Redesigning a minibinder against a DUF3052 domain-containing protein

The target was a DUF3052 domain-containing protein from Sphaerotilaceae, possibly a single domain of a longer chain, and the binder was a helical protein of 90 residues.

Target sequence: MPTPLTAKLGIKAGSRSILIGAPQDVSEVLSSADAKFVKSLTGEFQYIHLFVMRQKAMDSKFPKLKAHLANEGSLWVSWPKGDADDTDLSLKKVIEIGYTHGLVESKTIAVDTKWSAIKFTFPKKGKRYNNSYGKLPEDS

Starting binder sequence: QLSEKEEEFVDALVKELADNAVIYDIDFDENAVKQKLEKAVSSPEALAKAMRETAKEVGGDSELLEAFLELVEEYFGKENADIVKYYLSQ

Here is the predicted structure of the unmutated complex.
């Protein structure tokens, strides 16, 4: 039995959640989770999911979303698979941008046939992170 | 003309609005919005109207207006927040 997408994303019941830029078909699937989906970027969120096509868009949005991420929350970033879409994002670039803004990756999944996703969280105190694609800021 | 506290409050509102505009790719005239809020901050009724109008400009919902009310309470106290909330319900 395949694990539901919402379970793969770790969307917990009752968690305060926000989707940014999700296509309608994906948004309908994710909104079926037993979580509180909010449309305004206010307060703290346990689950944030950014869908983005361009490096500059991710770079500008990511730190604003991080500022609203609960300490134990997850910030997921999705970008288009393959070369069918005109994206300048790749796994390497998504990881690089996330580390630049002070979050670390842990889990990659496919959302569907069109979208990849990677999970970012706050670095754990005292743990070292040695991803070859990314470097944490010294005082982040 | 504005007190330091009023300036800080307006800057906090503008930051909330600007962040929501960026997230949703909405064109946002930060200076025009700041001037509108500065003009309104001394009147609870004018402030409520300006808050509703500017929240709408960035596609904001009742959650954004609640965040604004929390800022009113933080900077100006519960009595003023309740008065602004009353005008938001009109």
């Amino acid at each position: 039995m395949p694990t539901p997408l919402t379970a793969k994303l770790g969307i917990k019941a009752g968690s305060r959640s926000i989707l940014i830029g999700a296509p309608q078909d994906v948004s309908e699937v994710l909104s079926s989770a037993d979580a509180k989906f909010v449309k305004s970027l206010t307060g703290e969120f346990q689950y944030i999911h950014l869908f983005v096509m361009r490096q500059k868009a991710m770079d500008s949005k990511f730190p604003k979303l991080k500022a609203h991420l609960a300490n134990e929350g997850s910030l997921w970033v999705s970008w288009p698979k393959g070369d069918a879409d005109d994206t300048d994002l790749s796994l390497k670039k998504v990881i690089e941008i996330g580390y630049t803004h002070g979050l670390v990756e842990s889990k990659t999944i496919a959302v569907d046939t069109k979208w990849s996703a990677i999970k970012f969280t706050f670095p754990k105190k005292g743990k070292r992170y040695n991803n070859s694609y990314g470097k944490l800021p010294e005082d982040s | 003309q504005l007190s330091e506290k009023e300036e800080e409050f307006v800057d906090a509102l503008v930051k909330e609005l600007a962040d929501n505009a960026v997230i949703y790719d909405i064109d946002f005239d930060e200076n025009a919005v700041k001037q509108k809020l500065e003009k309104a901050v001394s009147s609870p009724e004018a402030l409520a109207k300006a808050m509703r109008e500017t929240a709408k400009e960035v596609g904001g919902d009742s959650e954004l207006l609640e965040a604004f009310l929390e800022l009113v309470e933080e900077y100006f106290g519960k009595e003023n927040a309740d008065i602004v909330k009353y005008y938001l319900s009109q």

The site on the target comprised strand residues Arg16, Ile18, Leu19, Ile20, Lys36 and Val38, a loop from Lys39 to Thr42, and helical residues Ser60, Lys61, Lys64 and Leu65. The binder approached it with its first and fourth helices and neighboring loops. All structures were modelled, and the effect of each change was inferred from a computed score for the interface rather than measured. Each mutant was compared with the reference, the best design so far, which was initially the starting binder.

The first mutant combined Asp61Ser and Glu63Trp, and its predicted affinity decreased sharply. Binder Asp61, in a loop, had hydrogen-bonded to target Ser40, whereas serine made no lasting contact. On the fourth helix, tryptophan gave up the glutamate's salt bridge to target Arg16 and lay against target Lys39 and Ser40, apparently a poor substitute for the polar contacts.

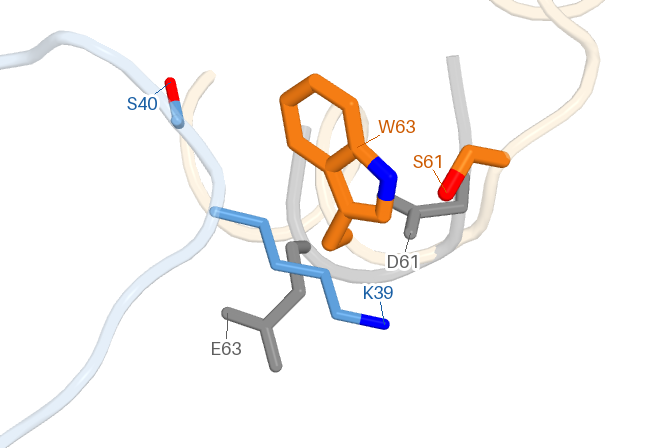
Glu63Trp and Asp61Ser near target Lys39 and Ser40, with the old binder overlaid on the new pose, old side chains in gray, new ones in orange and target residues in blue. Here and below, any dashes link polar atoms that lie close in one sampled model; the text follows the consensus of the predictions, so the two can differ.

Glu16Asp with Asp19Leu, both in the first helix, was predicted to diminish binding greatly. The mutant could not be placed reliably on the target. Binder Glu16 had only grazed the surface, but Asp19 had formed a salt bridge with target Lys64, so removal of that charge seemed the likelier cause.

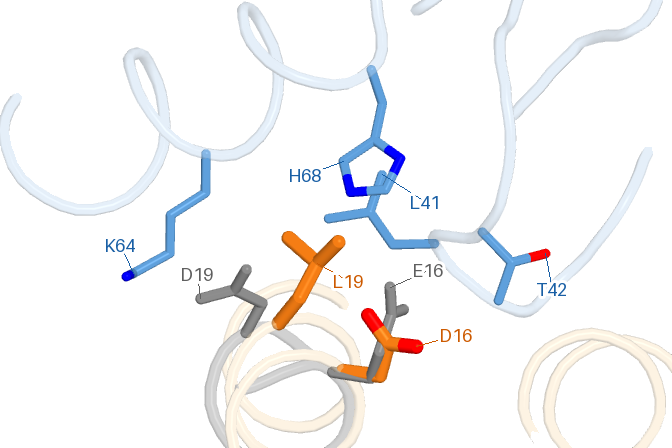
Asp19Leu and Glu16Asp overlaid on the reference pose, with target Leu41, Thr42, Lys64 and His68.

Asp61Glu together with Glu63Ala left predicted affinity essentially unchanged. Alanine lost the salt bridge to target Arg16, while the longer acid at binder position 61 traded its bonds to target Ser40 for one to the backbone of target Lys39. The salt bridge was therefore dispensable in this combination, and the reference was retained.

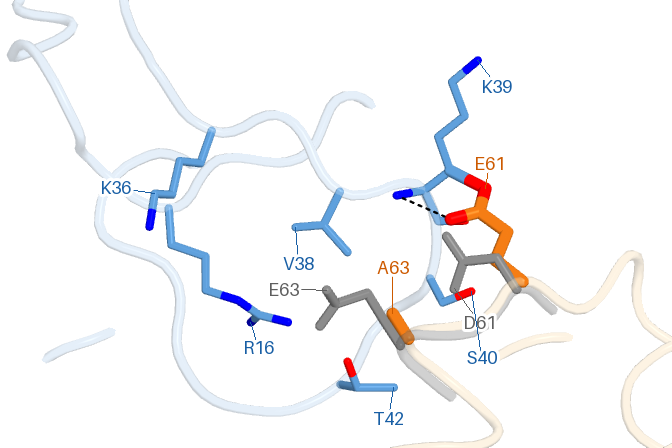
Glu63Ala and Asp61Glu among target Arg16, Lys36, Val38, Lys39, Ser40 and Thr42.

A mutant carrying Ile23Thr and Glu63Leu was far inferior by the score and had no dependable pose. Binder Ile23, on the first helix, had nestled among target Ile20, Leu41, Lys61 and Leu65. A smaller, polar threonine would probably fill this largely hydrophobic pocket poorly, although the loss of the acid at position 63 may also have mattered.

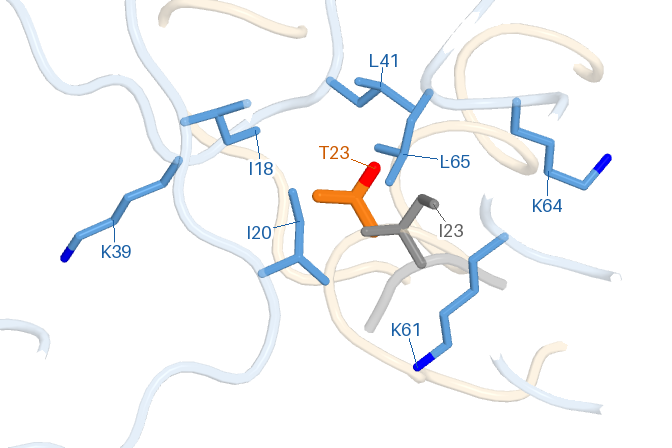
Ile23Thr overlaid on the reference pose, with target Ile20, Leu41, Lys61 and Leu65.

With Val22Asp and Ile23Leu, predicted affinity decreased. Binder Val22 had rested against target Lys64, and aspartate replaced that packing with a salt bridge and a hydrogen bond to target Ser60. Leucine stayed in the pocket but no longer packed against target Lys61. Either loss of packing might have outweighed the new polar bonds.

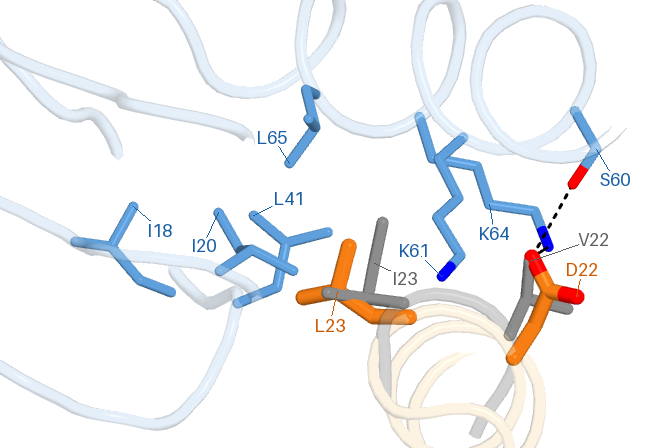
Ile23Leu and Val22Asp beside target Ile20, Leu41, Ser60, Lys61, Lys64 and Leu65.

Ile23Trp and Glu63Tyr together caused a steep fall in predicted affinity. No trustworthy pose emerged. Tryptophan was plausibly too large for the pocket that had held isoleucine, and tyrosine could not reproduce the charge pairing with target Arg16.

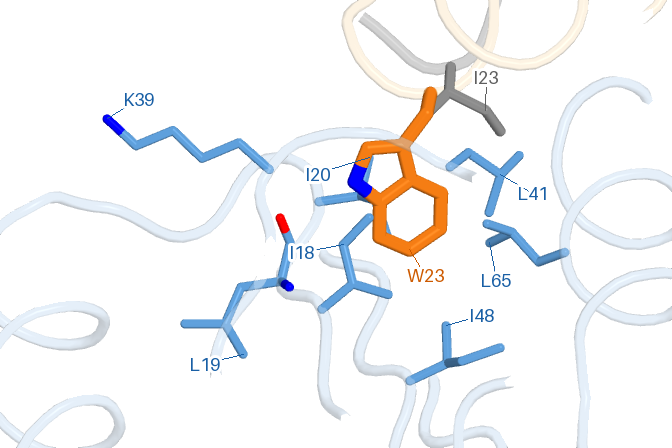
Ile23Trp overlaid on the reference pose, with target Ile18, Ile20, Leu41 and Leu65.

The mutant with Val22Glu and Ser43Asn was about equal to the reference by the score and was not carried forward. Like aspartate, glutamate bonded to target Ser60 and Lys64, but its longer side chain also preserved the packing against that lysine. Binder position 43 lay away from the interface. Extra polar bonds again brought no net benefit.

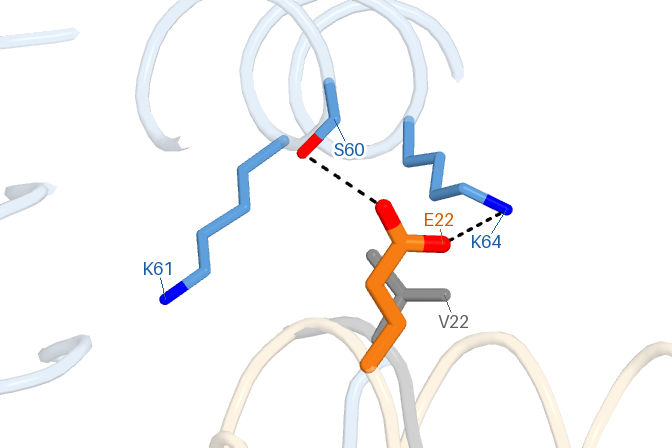
Val22Glu with target Ser60, Lys61 and Lys64.

Pairing Ile23Thr with Asp25Glu was predicted to diminish binding severely. The pose again became uncertain. Binder Asp25, in the loop after the first helix, had formed a salt bridge with target Lys61. Since glutamate conserved that charge, suspicion fell mainly on the threonine.

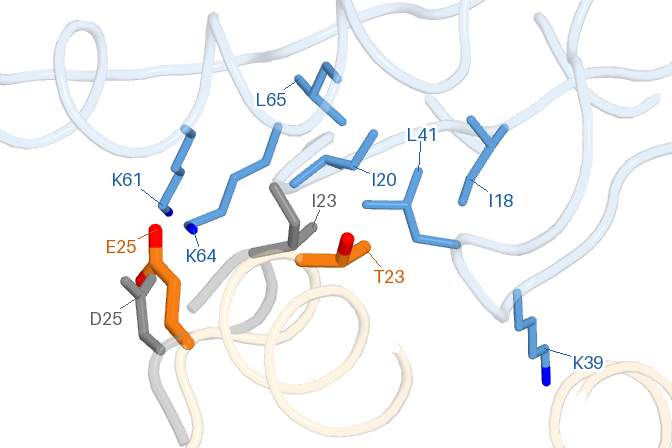
Ile23Thr and Asp25Glu overlaid on the reference pose, with target Ile20, Leu41, Lys61 and Leu65.

When Val22Phe was combined with Leu64Met, predicted affinity increased. Where valine had touched only target Lys64, the ring spread across target Ser60, Lys61 and Lys64; the hydrocarbon stems of lysines can make good packing surfaces. On the fourth helix, methionine lay against target Ser40, with a backbone hydrogen bond to it, whereas leucine had touched target Thr42. Binder Asp61 also gained a bond to the backbone of target Lys39. Either change could have been responsible, and this mutant became the reference.

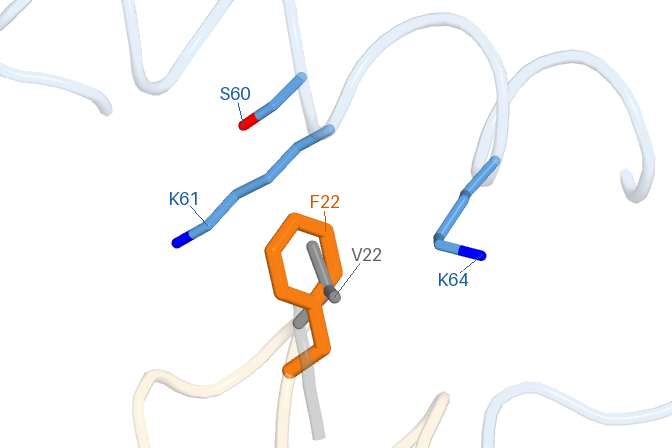
Val22Phe with target Ser60, Lys61 and Lys64.

Adding Glu16Lys and Asn80Lys was predicted to boost binding. Neither new lysine made a persistent contact with the target, and binder Lys15 now sat near the similarly charged target Lys64. The contacts did not explain the gain, but both changes entered the reference.

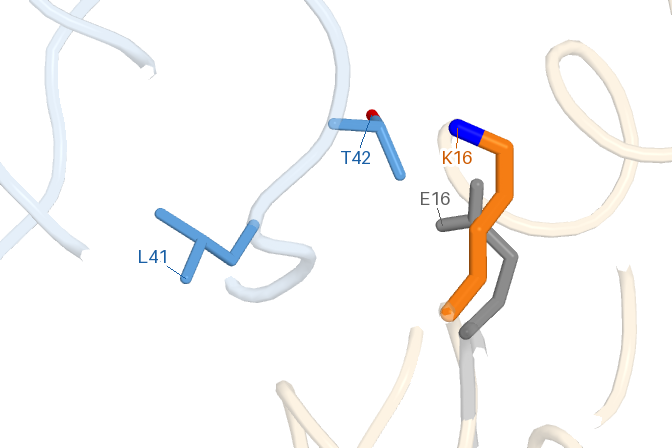
Glu16Lys with target Leu41 and Thr42.

Asp19Trp with Asp61Val produced a large decrease in predicted affinity. Tryptophan leaned on target Lys64 but could not form a salt bridge, and valine lost the aspartate's hydrogen bonds to target Lys39 and Ser40. Binder Glu63 also lost its salt bridges to target Arg16 and Lys36, suggesting a wider disturbance along that edge of the site.

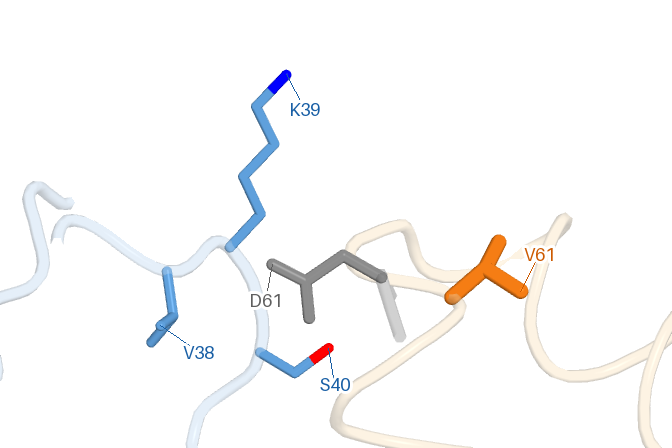
Asp61Val beside target Val38, Lys39 and Ser40.

The combination of Asp61Ala and Glu63Leu was markedly inferior by the score. Alanine scarcely reached target Ser40, and leucine kept the packing against target Val38 but neither salt bridge. Binder Met64 lost its backbone bond to target Ser40 as well. Compared with the tolerated pairing of Asp61Glu and Glu63Ala, this suggested that an acid mattered more at position 61 than at 63.

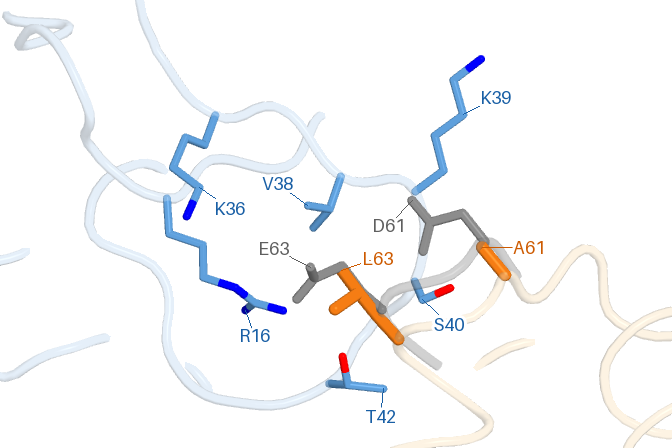
Glu63Leu and Asp61Ala among target Arg16, Lys36, Val38, Lys39, Ser40 and Thr42.

A mutant bearing Phe22Leu, Ser42Asn, Glu66Lys and Ile83Ala was superior by the score. Leucine kept only the ring's contact with target Lys64, against which binder Asp19 now packed too. Binder positions 42 and 83 stayed clear of the target, and the new Lys66 approached target Lys36, a normally unfavorable pairing. The contacts gave no clear reason for the improvement, though the ring was evidently not required. All four changes passed into the reference.

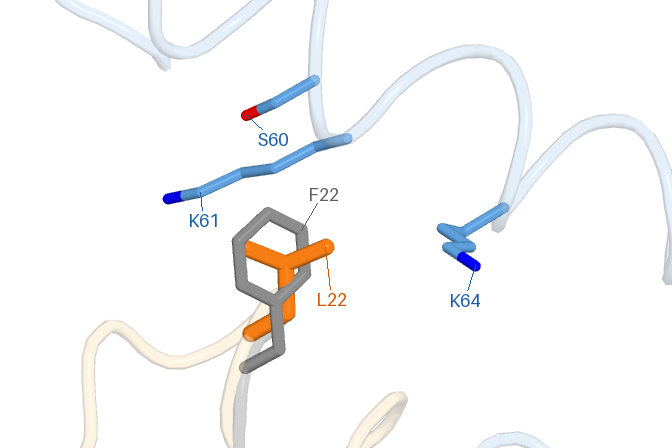
Phe22Leu with target Ser60, Lys61 and Lys64.

With Ile23Trp and Gly60Asn, predicted affinity dropped sharply. As with the earlier tryptophan at position 23, no reliable pose was found, consistent with crowding of the pocket. Replacing binder Gly60, which had only brushed target Ser40, might also have strained its loop.

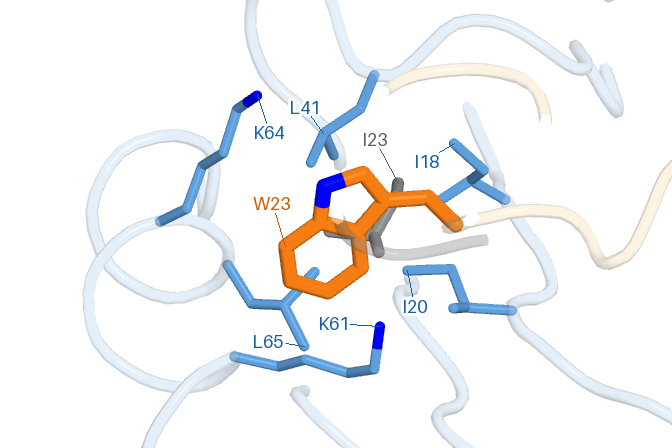
Ile23Trp with target Ile20, Leu41, Lys61, Lys64 and Leu65.

The changes Ile23Leu, Glu63Asp, Met64Leu and Phe68Leu were together predicted to diminish binding greatly. Leucine at 23 kept the pocket contacts and even reached target Lys61, while binder position 68 remained out of contact. However, the shorter acid at 63 lost both salt bridges, leucine at 64 lost the backbone bond to target Ser40, and binder Asp61 let go of target Lys39. The damage thus appeared to lie around the fourth helix.

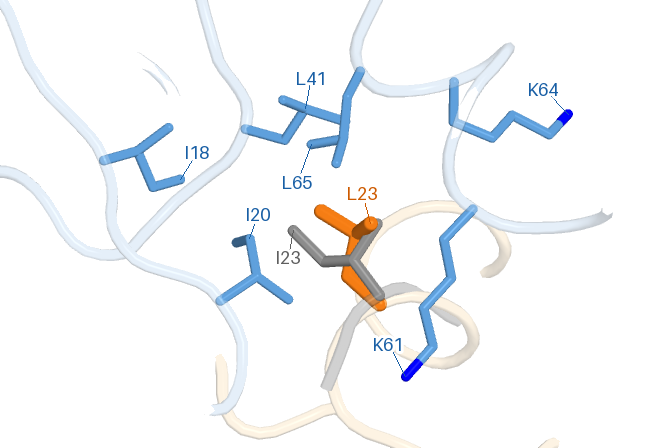
Ile23Leu with target Ile20, Leu41, Lys61, Lys64 and Leu65.

For the mutant with Leu22Asp, Gln35Lys, Ser62Asp and Leu69Val, predicted affinity decreased. Aspartate once more exchanged packing against target Lys64 for a salt bridge and a hydrogen bond to target Ser60. The other three positions did not contact the target, although they could have affected the binder's fold.

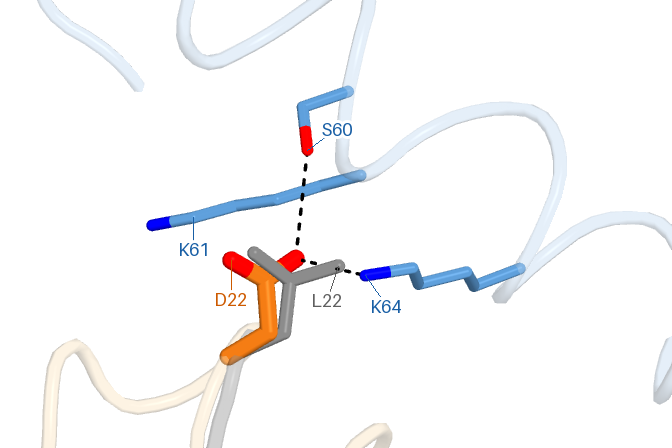
Leu22Asp with target Ser60, Lys61 and Lys64.

The best design therefore differed from the start by Glu16Lys, Val22Leu, Ser42Asn, Leu64Met, Glu66Lys, Asn80Lys and Ile83Ala. It was far superior to the starting binder by the score, and its interface was modelled with confidence.

Final binder sequence: QLSEKEEEFVDALVKKLADNALIYDIDFDENAVKQKLEKAVNSPEALAKAMRETAKEVGGDSEMLKAFLELVEEYFGKEKADAVKYYLSQ

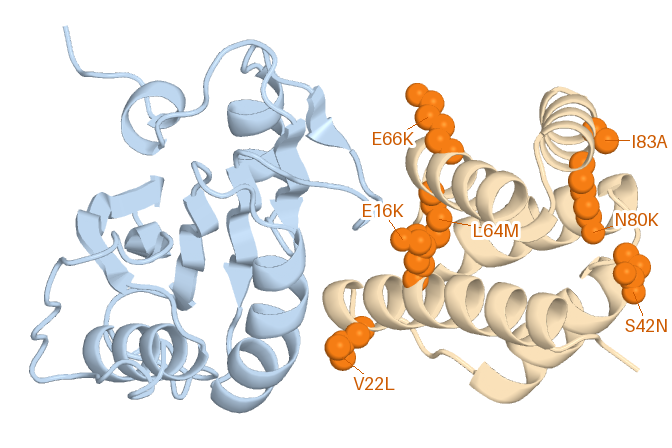
The final complex, with the target in pale blue, the binder in pale orange and side chains that differ from the start as orange spheres.

Because changes were always made in groups, the preferences at individual positions remained inferences. The predictions favored isoleucine at binder position 23, filling the pocket formed by target Ile20, Leu41 and Leu65, with a medium or large hydrophobic residue at position 22 lying against target Lys64. Around this center they favored acids: binder Asp19 facing target Lys64, Asp25 facing target Lys61, an acid at 61 hydrogen-bonding to the target's Lys39–Ser40 loop, and, less strictly, Glu63 reaching target Arg16 and Lys36. Binder Met64 lay against target Ser40 in the best designs, while Asn20 and Tyr24, which were never varied, bonded to the target's loop backbone. The choices to avoid, by these predictions, were threonine, tryptophan and perhaps leucine at binder position 23, aspartate at 22, uncharged residues at 19 or 61, and bulky hydrophobic residues at 63.